Scientist: The target is a spore coat protein from Eubacteriales, with this sequence: MNEMNILTDLLEYKIMLQKWYNHALLSVVNPEAKALFTRLRDDETRDILNIQQKLLRKSTPANIIHKIFPAKPKP

The starting binder is a nanobody: QVQLVESGGGLVQAGDSLRLSCAASGRTFDILAMGWFRQAPGKERERVASILVLLNSTDYADSVKGRFTISRDNAKRTLYLQMNTLKPEDTAVYYCAAVTFLRQRYWGQGTQVTVSS

Colleague: All the structures and binding outcomes we discuss are computed predictions, not laboratory measurements.

Scientist: Numbering sequentially along each chain, explain what A33->V, M34->I and V99->F together do to the nanobody's binding.

Colleague: They severely impair predicted binding. The binder's A33 in CDR1 and V99 in CDR3 both rest against target I68 and F69, while its M34 only grazes F69. The variant has no reliable bound structure. Enlarging two side chains on one patch may crowd it, but no single mutation can be blamed. We keep the starting design.

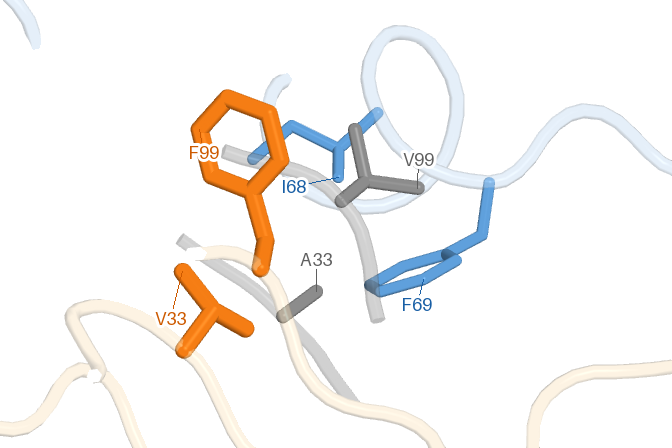
V99->F and A33->V beside target I68 and F69, with old side chains in gray, new ones in orange and target residues in blue. Here and below, any dashes link polar atoms that lie close in one sampled model; the text goes by what most predictions agree on, which may be fewer bonds.

Scientist: Suppose L52->I were introduced into CDR2. What would happen to binding?

Colleague: It is predicted to improve. Both side chains touch target P61, I64 and I65. Nearby, binder S50 gains contact with target I65 as binder D59 loses it, and binder R47 loses its hydrogen bond to target H66. Isoleucine's shape may suit this hydrophobic patch better. This becomes the best design so far.

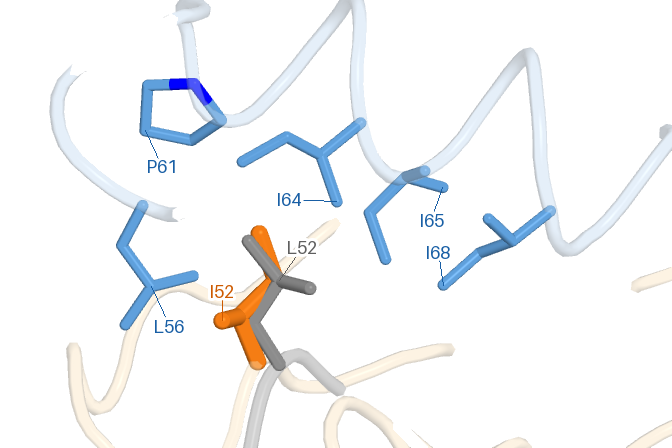
L52->I among target L56, P61, I64, I65 and I68.

Scientist: Would you expect L54->I, also in CDR2, to loosen the binder's hold?

Colleague: Yes, the predicted hold loosens greatly. Leucine lies against target L56, and with isoleucine the binder cannot be placed confidently. Branching next to the backbone may fit poorly here, though there are no new contacts to confirm that. Leucine stays.

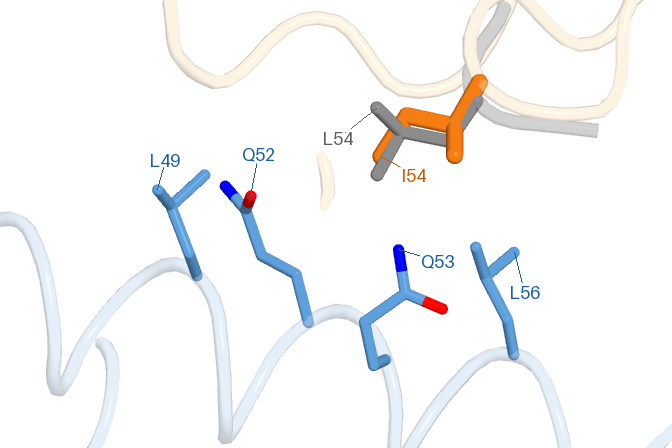
L54->I near target L49, Q52, Q53 and L56.

Scientist: Explain what R27->Y, L54->Q and A97->V do together.

Colleague: They greatly enhance predicted binding. In CDR1, tyrosine keeps arginine's hydrogen bond to target Q18 and contact with K19, adds packing on I15, and removes a positive charge that probably repels K19. In CDR2, glutamine still touches target L56 and adds hydrogen bonds to Q52 and Q53. In CDR3, valine meets target F69, as alanine does. The backbone of binder F29 also gains a hydrogen bond to target Q52. The credit can't be divided, and all three mutations carry forward.

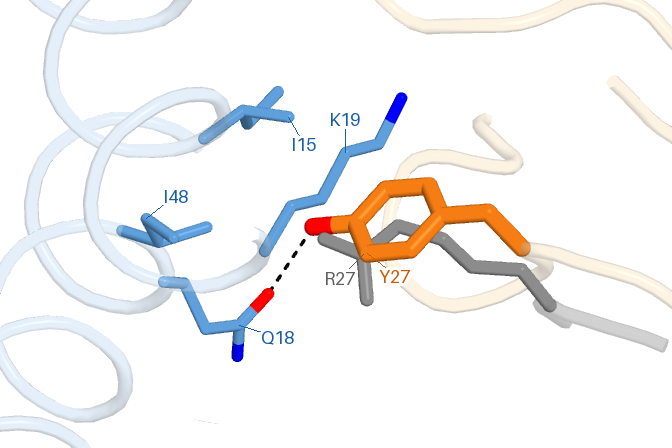
R27->Y with target I15, Q18, K19 and I48.

Scientist: Suppose we follow that with V97->L. What would happen?

Colleague: Probably little change at all, according to the prediction. Leucine sits against target F69 just as valine does, so the extra carbon seems tolerated without adding anything. Valine stays.

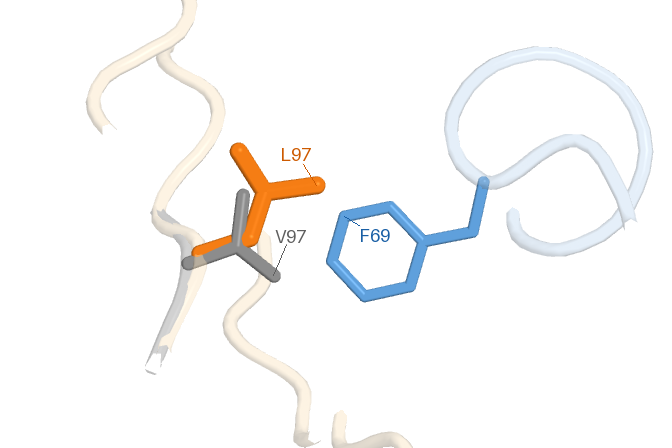
V97->L beside target F69.

Scientist: Would you expect L55->N in the binder's CDR2 to loosen its hold?

Colleague: Yes, the modelled hold is far looser. Leucine covers target L56, whereas the asparagine variant gives no trustworthy complex. A small polar amide is probably a poor partner for that hydrophobic side chain, so we keep leucine.

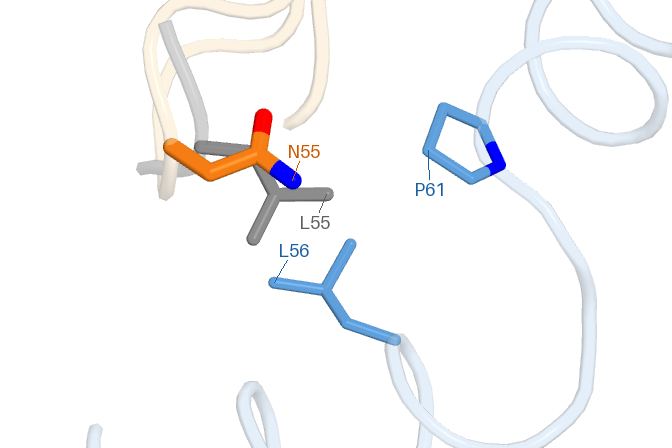
L55->N laid onto the earlier design's pose, near target L56 and P61.

Scientist: Explain what L55->F does at that same position.

Colleague: It sharply impairs predicted binding. Phenylalanine retains the contact with target L56 and even reaches P61, so the contacts don't explain the loss. With asparagine also disfavored, I infer that leucine's size and shape matter along with its hydrophobicity. It stays.

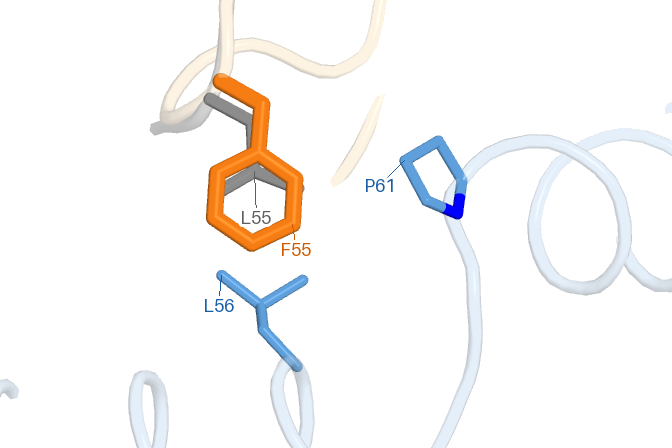
L55->F beside target L56 and P61.

Scientist: Suppose D30->T, V99->F and L102->D were introduced together. What would happen to binding?

Colleague: It is predicted to weaken greatly. In CDR1, threonine still touches target I15 but loses aspartate's hydrogen bond to Q52. Phenylalanine keeps valine's contacts with target I68 and F69. In CDR3, binder L102 lies against target L11 and E12, while its replacement touches E12 and I15, putting one acid beside another. That could hurt, as could the lost hydrogen bond, but neither is isolated. None is kept.

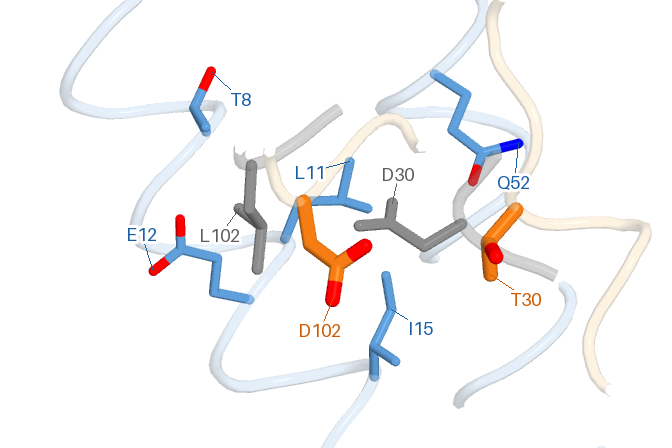
L102->D and D30->T with target T8, L11, E12, I15 and Q52.

Scientist: Would you expect V99->M alone to loosen the hold?

Colleague: Yes, it loosens in the prediction. Valine touches both I68 and F69 on the target, while methionine touches only I68. Losing the aromatic partner plausibly accounts for the decline, and the best design so far is unchanged.

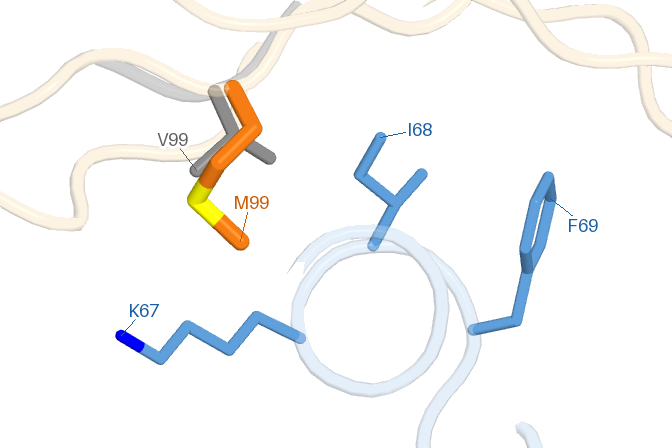
V99->M near target K67, I68 and F69.

Scientist: Explain what S57->N in CDR2 does to binding.

Colleague: It leaves predicted binding essentially unchanged. Either small polar residue rests against target P61, and the amide finds no new partner. We keep serine.

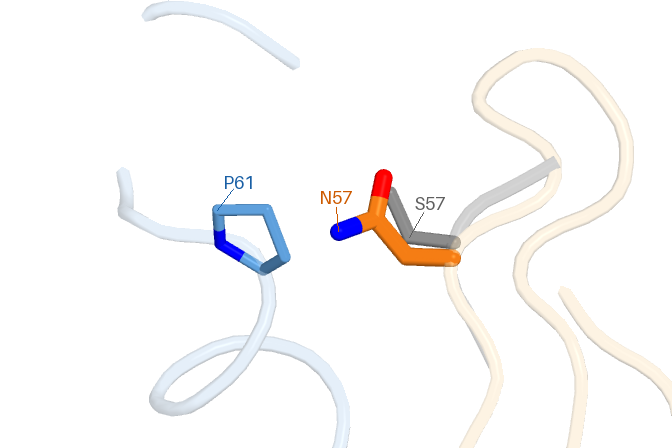
S57->N beside target P61.

Scientist: Suppose F101->L were introduced into CDR3. What would happen?

Colleague: Binding would be expected to weaken drastically. The phenylalanine ring spans target L11, Q52, L55 and L56, and with leucine no dependable binding arrangement emerges. The smaller side chain probably cannot bridge those helical residues as the ring does. Phenylalanine stays.

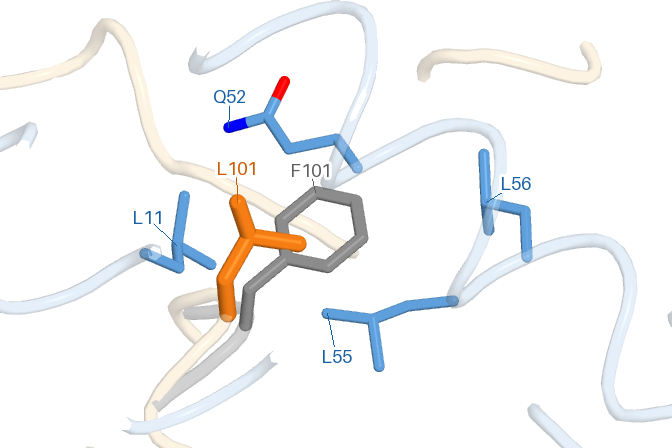
F101->L superimposed on the earlier design's pose, with target L11, Q52, L55 and L56.

Scientist: Would you expect Y27->M to loosen the binder's hold?

Colleague: Yes, by a wide margin in the prediction. Tyrosine lies along target I15, Q18 and K19 and hydrogen-bonds to Q18, while the methionine variant cannot be positioned with confidence. Methionine is also uncharged, so avoiding repulsion seems insufficient here, and the ring or its hydroxyl probably matters. We keep tyrosine.

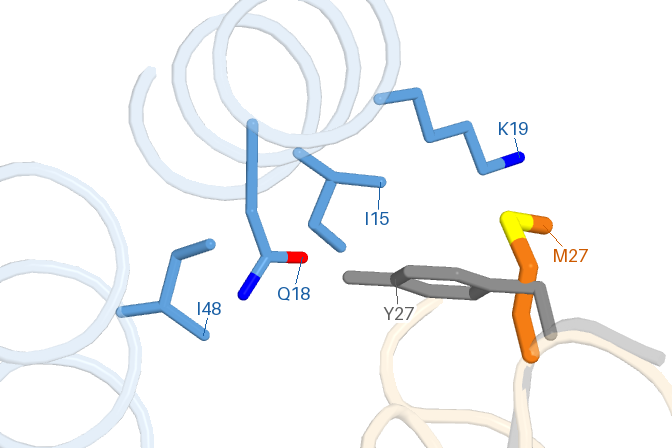
Y27->M laid onto the earlier design's pose, with target I15, Q18, K19 and I48.

Scientist: Explain what Y27->K, D30->G and R105->E do together.

Colleague: They badly impair predicted binding, and no reliable complex results. Each removes a side chain that makes a hydrogen bond: binder Y27 to target Q18, binder D30 to target Q52, and CDR3's R105 to the backbone of target I68. Lysine may also restore repulsion with target K19. Any of these could contribute, and none carries forward.

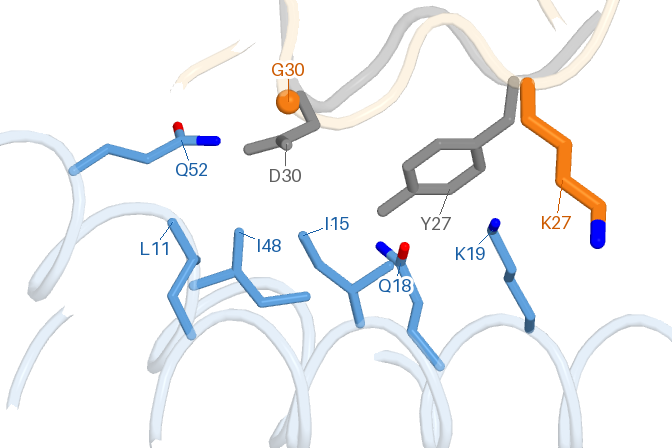
Y27->K and D30->G overlaid on the earlier design's pose, with target L11, I15, Q18, K19, I48 and Q52.

Scientist: Suppose V99->Y were introduced. What would happen to binding?

Colleague: It would likely improve, by the prediction. Tyrosine keeps valine's partners, target I68 and F69, and may cover them more fully. Elsewhere, binder R47 gains a backbone-to-backbone hydrogen bond with target A71, binder L102 regains target I15, and binder L32 trades target I64 and I68 for L56. The benefit may partly lie in those adjustments. This is now the best design so far.

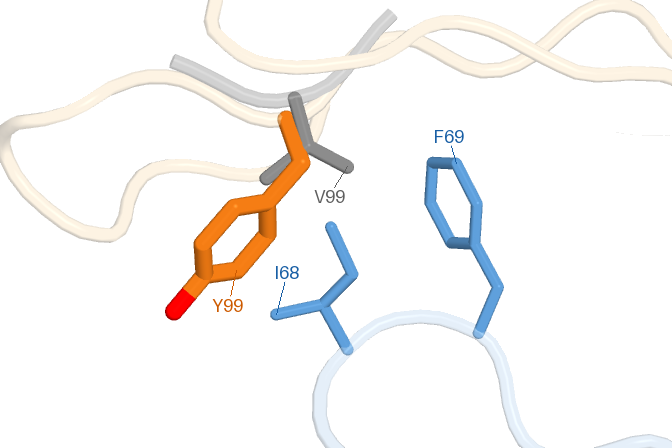
V99->Y beside target I68 and F69.

Scientist: Would you expect A33->F to loosen the hold?

Colleague: Yes, the computed hold is much looser. Alanine now touches only target F69, and phenylalanine adds I65 and I68. However, the binder's framework R47 loses its packing on target F69 and its hydrogen bonds to the backbone of F69 and A71. The large ring seems to disrupt its neighbors, despite some new framework contacts. Alanine stays.

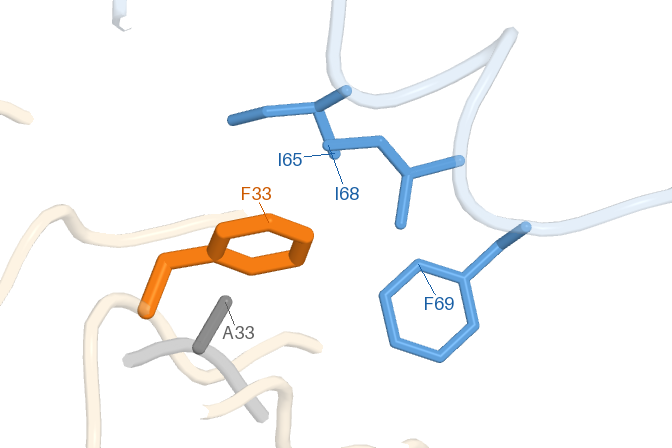
A33->F among target I65, I68 and F69.

Scientist: Explain what A33->G does instead.

Colleague: It leaves predicted binding about the same. Glycine gives up target F69 and only brushes I68. Binder R47 again loses its hydrogen bonds, while binder R45 bonds to the backbone of target A71 and binder F37 reaches target P70, perhaps compensating. This position seems to tolerate a gap better than bulk. We keep alanine.

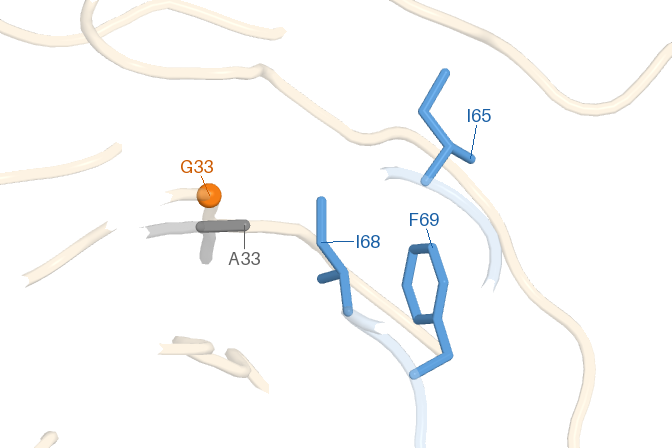
A33->G near target I65, I68 and F69.

Scientist: Suppose Y27->W, S57->Y and Y99->N came in together. What would happen?

Colleague: Predicted binding would weaken greatly. Tryptophan still meets target I15 and K19 but loses the hydrogen bond to Q18. Where serine hardly reaches target P61, tyrosine contacts P61, A62 and I65. Asparagine keeps target I68 and F69 as neighbors but offers them a polar amide in place of a ring. That mismatch or the lost bond could be responsible, but they aren't separated. None is kept.

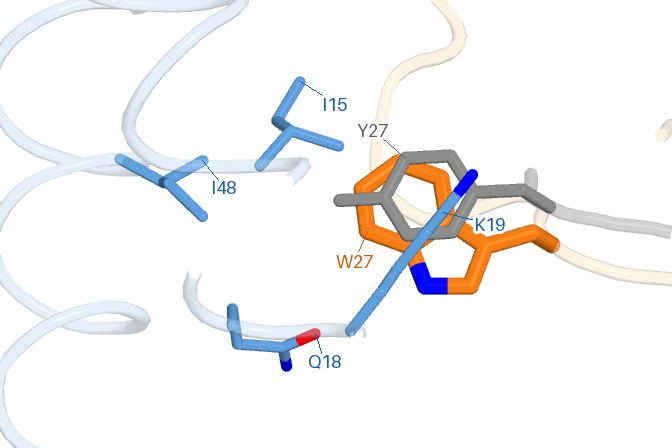
Y27->W with target I15, Q18, K19 and I48.

Scientist: Would you expect S50->F in CDR2 to loosen the hold?

Colleague: Yes, it is predicted to loosen a great deal. Both residues touch target I65 and F69, but with phenylalanine the binder shifts, and its Y27 loses target I15, K19 and the hydrogen bond to Q18. Bulk here may lever another part of the interface away. Serine stays.

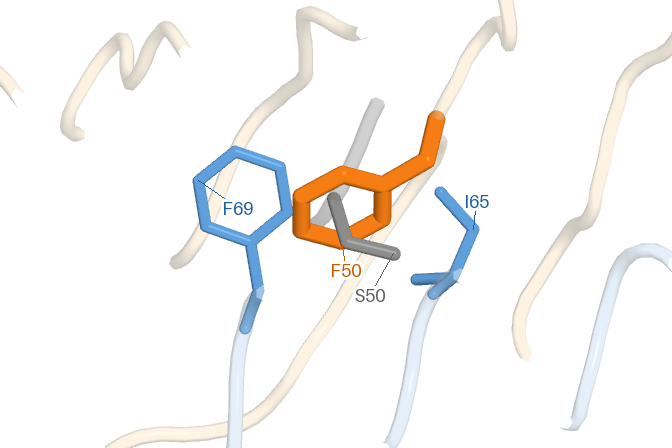
S50->F beside target I65 and F69.

Scientist: Explain what Q54->L, restoring the starting residue, does to binding.

Colleague: It leaves predicted binding roughly unchanged. Leucine keeps the contact with target L56 and replaces the hydrogen bond to Q52 with packing. Glutamine therefore seems dispensable in this design, even though it belongs to the earlier favorable trio. With nothing gained by reverting, it stays.

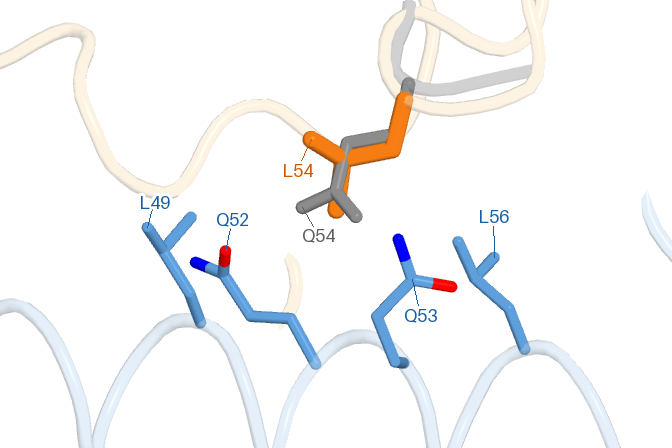
Q54->L near target L49, Q52, Q53 and L56.

Scientist: Which design is best overall?

Colleague: The one carrying R27->Y, L52->I, L54->Q, A97->V and V99->Y. It is predicted to bind far better than the start, with a confidently modelled interface. Its sequence is: QVQLVESGGGLVQAGDSLRLSCAASGYTFDILAMGWFRQAPGKERERVASIIVQLNSTDYADSVKGRFTISRDNAKRTLYLQMNTLKPEDTAVYYCVAYTFLRQRYWGQGTQVTVSS

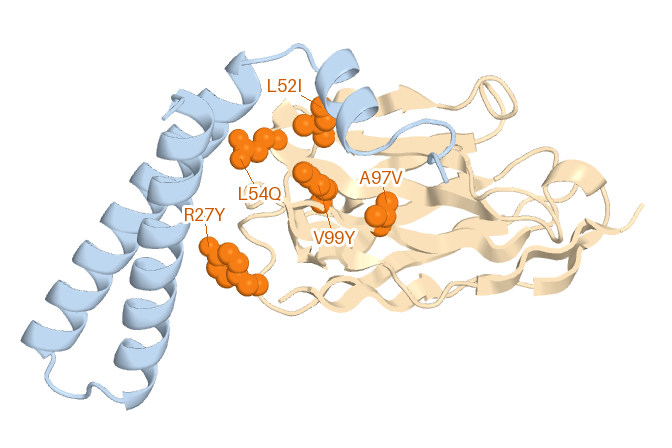
The whole final complex, with the target in pale blue, the binder in pale orange and side chains that differ from the start as orange spheres.

Scientist: So what does this target want from a binder?

Colleague: The predictions favor closely fitted hydrophobic packing supported by hydrogen bonds. They favor aromatic rings at three binder positions: Y27 against target I15, Q18 and K19, Y99 against target I68 and F69, and F101 across target L11, Q52, L55 and L56. Aliphatic shape matters too, with binder I52 preferred on target P61, I64 and I65, and binder L55 on target L56. Binder positions 33 and 50, both facing target F69, do best kept small.

The binder has some latitude: glutamine or leucine at 54, serine or asparagine at 57, and valine or leucine at 97. The predictions argue against phenylalanine at 33, 50 or 55, isoleucine at 54, asparagine at 55, methionine at 27 or 99, and leucine at 101. A side chain that touches more of the target can still weaken predicted binding, so judge each mutation by its effect on the whole interface.